# Antibody Fv variants against a Coprobacillaceae MarR family transcriptional regulator

The target is a MarR family transcriptional regulator from Coprobacillaceae.

Target sequence: MQENVKVMIDKVAVLRKVVGKYMMRNFKDMPLTGDQSRLLFVIKEHGHSQKEVAQYLHISDATLSVRIKRLEEAGYIIREQNPQDKRHSTVRLSKLGEEYLEICKDKMRHMEEVCSRGLTKEDHDAVLHMIDMIIKNMEDELKEEDDA

Starting Fv, numbered sequentially along each chain: VH: EVQLLESGGGLVQPGGSLRLSCAASGFTFSNYPMSWVRQAPGKGLEWVSSITPNGAYTYYADSVKGRFTISRDNSKNTLYLQMNSLRAEDTAVYYCARDIYSNVRDGDDHMVWGQGTTVTVSS VL: QAVLTQPASLSASPGASASLTCTLRSGLRVRSYSIYWYQQKPGSPPQYLLRYKSDSDKQQGSGVPSRFSGSKDASANAGILLISGLQSEDEADYYCMISHLNKRVFGGGTKLTVL

Backbone model:
């Protein structure tokens, strides 16, 4: 039983490396970095204002402003200022930004399809349950160490 | 009415240089990306280069990268293409185009084309 | 491995329909792209016809007759330009275009002959 957990952890590390190699190879020609693409995803899903996006990402308003400016100059983001309060602006994806994310989503969808070959729903649910339990056990142990 | 007027084409020897210009009118130039698209005699359209509305980013076809430089002067409503190290395969009609992805919500989302200027690279 | 492939030529009779295809290479999924269509007559620059991404995201060019329409065939990984009620003035070269990774990519063009 415990030996199987060691093998499983080792296999998770191998899985991360293989998926990482696949991602690097299949995203190498994309014009934006992973961090830039993540920013676009956050703006699309959670962006009501630049301040709100910064809060979601846990970065300073100044840091976010620099990152947004680069994407705005490249055409992926449109900044809209609130005419009632010029200190608060909203950001949204441009048409280019939306199309870019759709391409990213299609690449992710294909990777997920490849990963899922030969897996049943029962297989998937069992693996998720086991991984969740291991994560919880290790988080609980780390919390006990902090309390000590 | 949108108008794009190319100039600067001509006959040049291989290895030579030319600078194309495109005078734009009838729209807010700084709201739109601009591009150059070429068409060799009897051939199809080939995208050459694009530039963002503020000029901050430029993009090139692999066939011209390192030899051609796109630029714009928004104060003069003018697009440029500096072509260096010209080759016979660069012979084409060069079209100036107002490109897709305007930086305003209600901007047009398609290319609008000029009349073209002819570049001939020949000994 | 052209990014966009169009048949070189197509013929159809006046009053009939012509279906012009623009096929994306494997590895690109047509669902993710707006397909732009341009018409070019001899001695003239290209003229915008329409753009199609989906039935809810499309645009007809100003003054372009409704007999020109766009669609997609996902199983063929292709954009489609349909021209119904063909007229002699529809005889032209037709180009598709996409924007891919900040570059514009044209198909090779289809010469439509109306006989």

All structures and changes in binding described here are predictions, not measurements.

## Heavy-chain Y101L

In the starting design, heavy-chain Y101 of CDR-H3 lies against target K95, L96 and E99 and hydrogen-bonds to E99. The main point about Y101L is that it greatly weakens the predicted interaction. The variant cannot be placed reliably on the target. Leucine lacks both the ring and the hydroxyl, and either loss may matter.

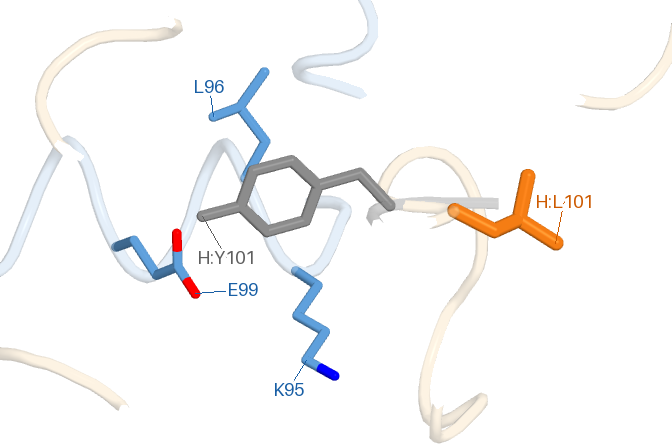
Heavy-chain Y101L beside target K95, L96 and E99, with the old side chain gray, the new one orange and target residues blue. Here and below, any dashes link polar atoms that lie close in one sampled model; some don't hold up in repeat predictions, and the text doesn't count them.

## Heavy-chain A56H and light-chain D57W

Heavy-chain A56 in CDR-H2 touches target E73, while light-chain D57 in CDR-L2 has no consistent target partner. With A56H and D57W applied, binding is expected to fall sharply from the start. No dependable binding geometry emerges. Both mutations add bulk that may not fit, but their effects cannot be separated.

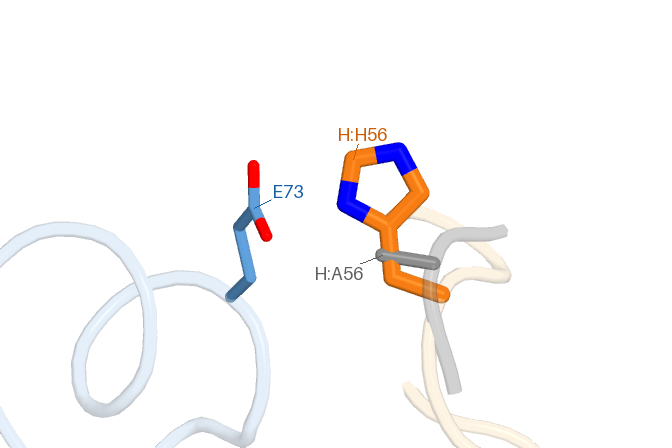
Heavy-chain A56H beside target E73.

## Heavy-chain Y57R

Heavy-chain Y57 in CDR-H2 rests on the helical target residues E73 and A74. Predicted affinity after Y57R is much reduced, and the start remains the running best. The modelled complex is uncertain. Although arginine could in principle pair with target E73, this patch seems to prefer an aromatic face.

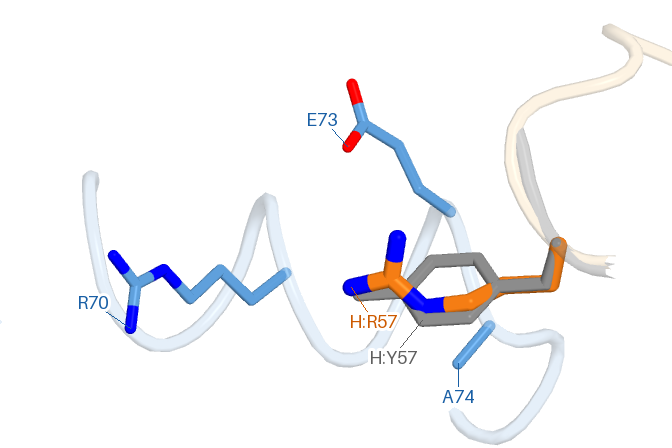
Heavy-chain Y57R, overlaid on the earlier design's pose, with target R70, E73 and A74.

## Light-chain S34H

Light-chain S34 in CDR-L1 hydrogen-bonds to target E99. What matters about S34H is that it weakens the computed interaction, so serine stays. The histidine's contacts cannot be assigned with confidence, but its ring may be too large for a site that suits a short hydroxyl side chain.

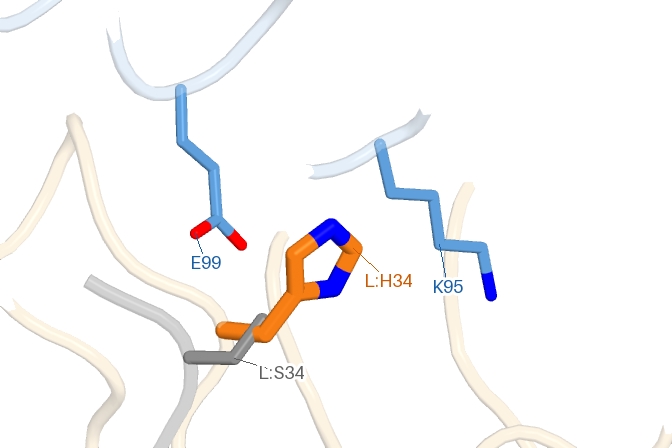
Light-chain S34H near target K95 and E99.

## Light-chain N102P

Light-chain N102 in CDR-L3 forms a hydrogen bond with target Y76. With N102P in place, binding is predicted to be enhanced. Proline gives up that bond and sits against target P31, while neighbouring light-chain L101 leaves target M30 and gains L96 and Y100. The restricted proline backbone probably shapes the loop for better nonpolar packing. This design becomes the running best.

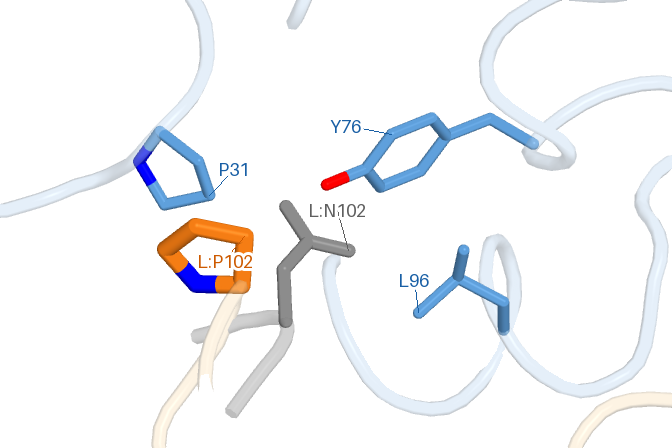
Light-chain N102P with target P31, Y76 and L96.

## Heavy-chain Y57W and D109H

In the running best, heavy-chain Y57 covers target E73 and A74, and heavy-chain D109 in CDR-H3 touches target K95 while lying near the like-charged E99. Modelled affinity after Y57W and D109H is far lower, and neither is kept. No trustworthy arrangement of the complex results. The larger indole may fit poorly, or the target lysine may need its acidic neighbour.

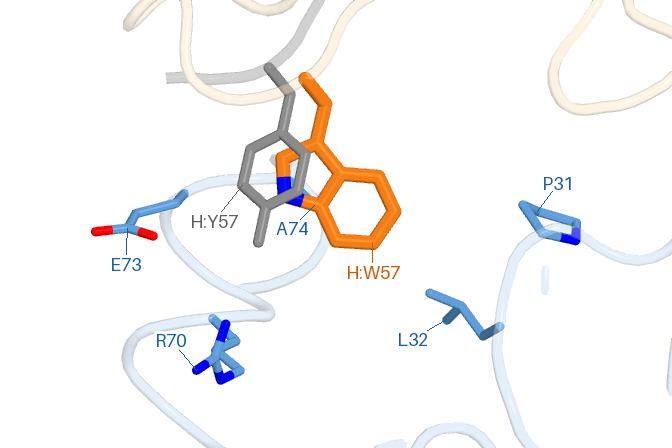
Heavy-chain Y57W with target P31, L32, R70, E73 and A74.

## Heavy-chain Y101L on the light-chain N102P background

Heavy-chain Y101 still contacts target K95, L96 and E99, with its hydrogen bond to E99 intact. The central result for Y101L is that it again severely weakens the predicted interaction. As before, the Fv has no well-defined placement, which suggests that the altered CDR-L3 cannot compensate for losing this tyrosine.

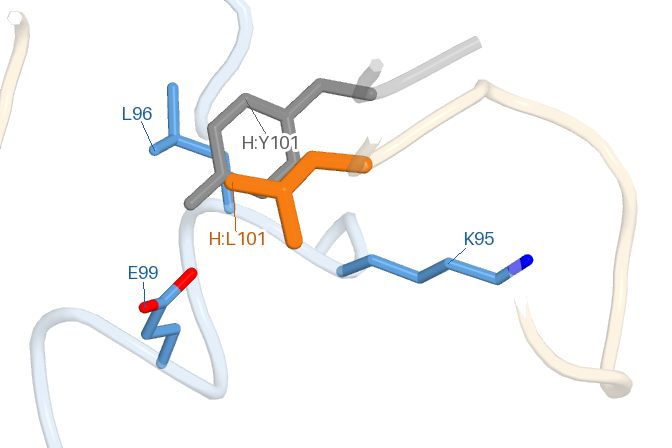
Heavy-chain Y101L alongside target K95, L96 and E99.

## Heavy-chain G107E

Heavy-chain G107 in CDR-H3 only grazes target K95. With G107E applied, binding is expected to stay about the same, and the mutation is not carried forward. Target K95 now hydrogen-bonds to heavy-chain S102 and to the backbones of heavy-chain E107 and V104, and heavy-chain D109 is no longer close to target E99. The glutamate forms no salt bridge, and the added bonds may merely replace bonds to water.

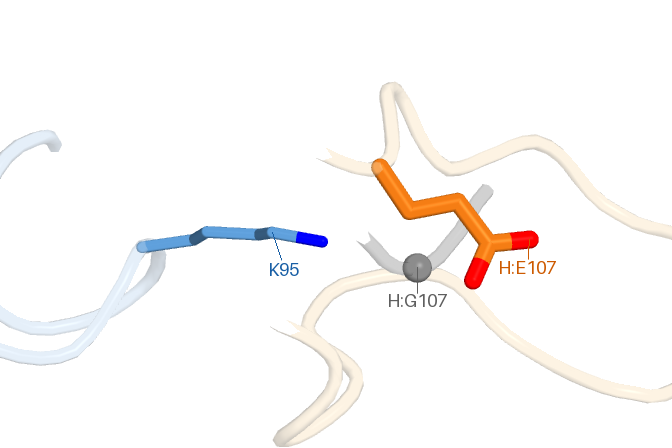
Heavy-chain G107E and target K95, with the old binder overlaid on the new pose.

## Heavy-chain V104T

Heavy-chain V104, also in CDR-H3, makes no persistent contact with the target. Computed affinity after V104T is essentially unchanged, so the running best stands. Threonine brushes target K95, heavy-chain S102 gains a hydrogen bond to that lysine, and heavy-chain D109 again loses its proximity to target E99. A similarly sized side chain at the interface margin probably has little to gain or lose.

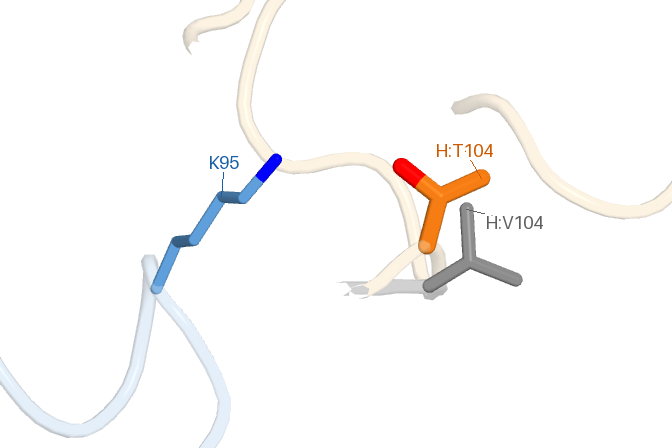
Heavy-chain V104T near target K95.

## Light-chain S32L

Light-chain S32 in CDR-L1 touches target D106 and hydrogen-bonds to it. The thing to note about S32L is that it strengthens the predicted interaction, and it joins light-chain N102P in the running best. Leucine spans target E102 and D106, one helical turn apart. Covering the aliphatic parts of these side chains apparently outweighs the lost hydrogen bond, even though light-chain R29 now approaches the like-charged target R109 and heavy-chain Y101 loses contact with target K95.

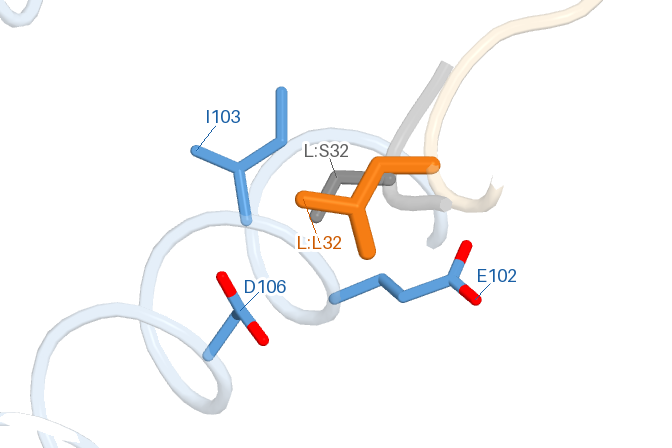
Light-chain S32L with target E102, I103 and D106.

## Heavy-chain Y101F and light-chain R29L

Heavy-chain Y101 now lies on target L96 and E99 and hydrogen-bonds to the latter. Light-chain R29 in CDR-L1 forms a salt bridge with target D106, close to target R109. With Y101F and R29L applied, modelled binding is greatly reduced, and both are dropped.

Phenylalanine contacts target K95, L96 and E99 but lacks the hydrogen bond, and leucine scarcely reaches target D106. Target K95 also parts from heavy-chain D109 and from light-chain framework residue R51. Losing the hydrogen bond, the salt bridge or both is the likely cause.

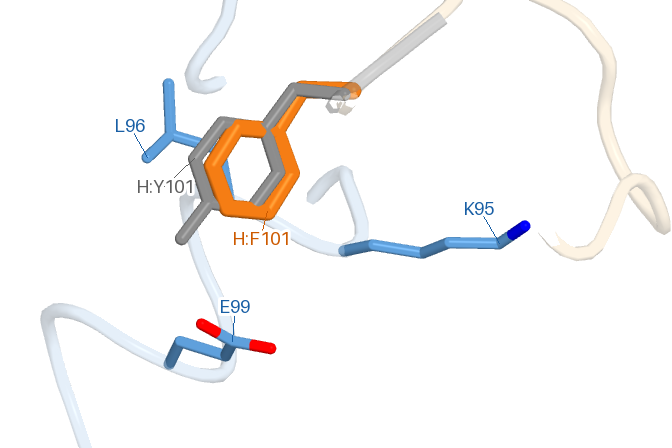
Heavy-chain Y101F with target K95, L96 and E99.

## Light-chain L101Y

Light-chain L101 in CDR-L3 nestles among target P31, L96 and Y100. Predicted affinity after L101Y is reduced, so leucine is retained. Tyrosine keeps target P31 and Y100 and adds M30 and I103 but loses L96, while heavy-chain N54 comes to touch target E73. A branched side chain that reaches target L96 may fit this hydrophobic patch better than a longer, flat one.

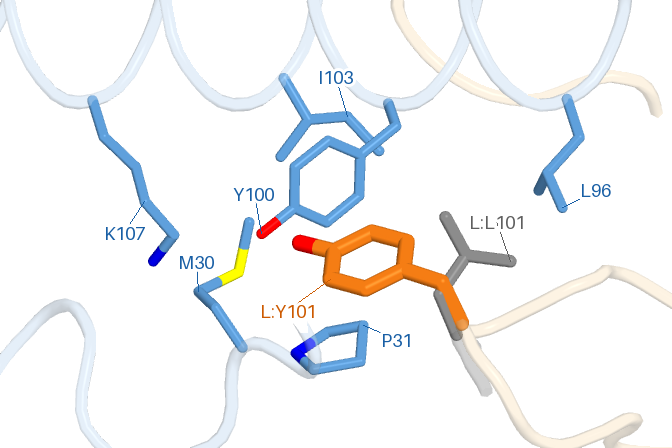
Light-chain L101Y among target M30, P31, L96, Y100, I103 and K107.

## Heavy-chain R105Y and light-chain L32N

Heavy-chain R105 in CDR-H3 forms a salt bridge with target E80 but lies against the like-charged target R92. Light-chain L32 covers target E102 and D106. The key point about R105Y with L32N is that the pair weakens the computed interaction, leaving the running best as it is.

Tyrosine contacts target R92 without pairing with E80. Asparagine hydrogen-bonds to target D106 and loses E102, much like the original serine. That resemblance suggests that L32N contributes to the loss, although neither mutation is tested alone.

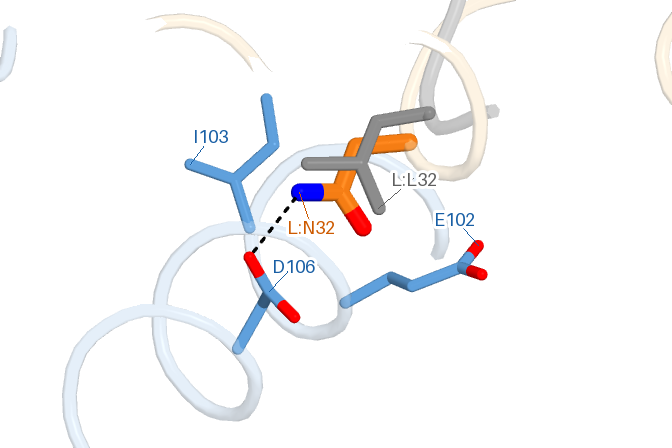
Light-chain L32N with target E102, I103 and D106.

## Heavy-chain P33F and R105I

Heavy-chain P33 in CDR-H1 has no stable target contact, and heavy-chain R105 still pairs with target E80 beside target R92. With P33F and R105I applied, binding is predicted to improve, and both enter the running best.

Phenylalanine reaches target G75 and L96, isoleucine lies on the target strand residues I78 and R92, and heavy-chain Y101 regains target K95. New hydrophobic packing and relief of the arginine repulsion plausibly outweigh the lost salt bridge, but each mutation's share is unknown.

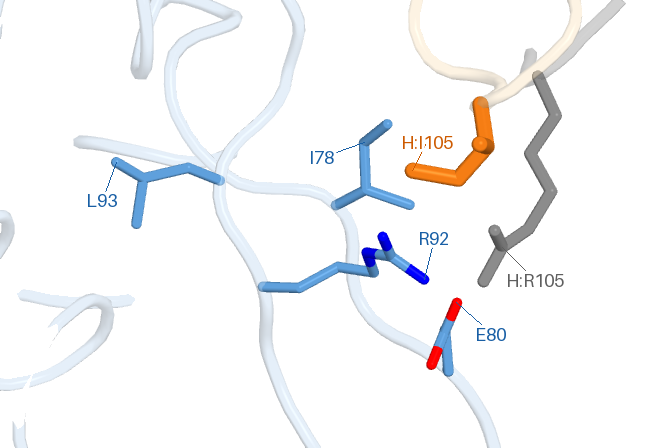
Heavy-chain R105I with target I78, E80, R92 and L93.

## Heavy-chain P33F and R105I with light-chain S32L and N102P

The best design overall combines these four mutations. Its predicted binding is far better than that of the start, and its interface is modelled with moderate confidence.

Final sequence: VH: EVQLLESGGGLVQPGGSLRLSCAASGFTFSNYFMSWVRQAPGKGLEWVSSITPNGAYTYYADSVKGRFTISRDNSKNTLYLQMNSLRAEDTAVYYCARDIYSNVIDGDDHMVWGQGTTVTVSS VL: QAVLTQPASLSASPGASASLTCTLRSGLRVRLYSIYWYQQKPGSPPQYLLRYKSDSDKQQGSGVPSRFSGSKDASANAGILLISGLQSEDEADYYCMISHLPKRVFGGGTKLTVL

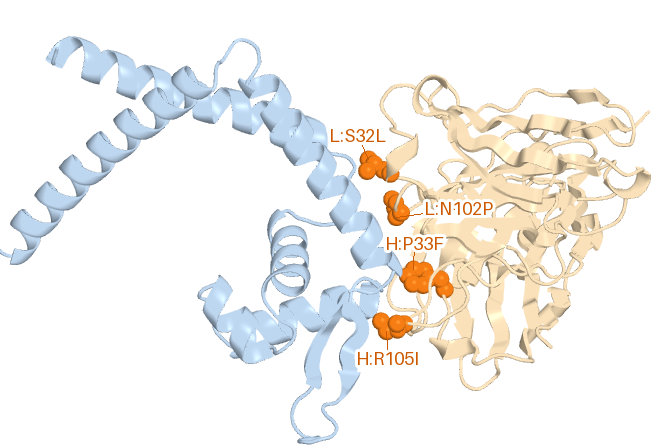
The whole final complex, with the target pale blue, the binder pale orange and side chains that differ from the start as orange spheres.

The predictions favor a binder that combines nonpolar packing with selected polar anchors. Along the target helix running from K95 to R109, they favor tyrosine at heavy-chain 101 to cover target L96 and bond to E99, and leucine at light-chain 32 across target E102 and D106. Salt bridges link light-chain R29 and R31 to target D106, light-chain K53 to target E102, and heavy-chain D109 to target K95, though none is tested in isolation.

Around target P31, L96 and Y100, the preferred pair is light-chain L101 and P102, while target E73 and A74 suit tyrosine at heavy-chain 57. Phenylalanine at heavy-chain 33 and isoleucine at heavy-chain 105 are favored together, extending the packing to target G75 and I78.

The predictions argue against leucine at heavy-chain 101, arginine at heavy-chain 57, and bulkier rings at light-chain 34 or 101. They show no clear benefit from extra hydrogen bonds to target K95.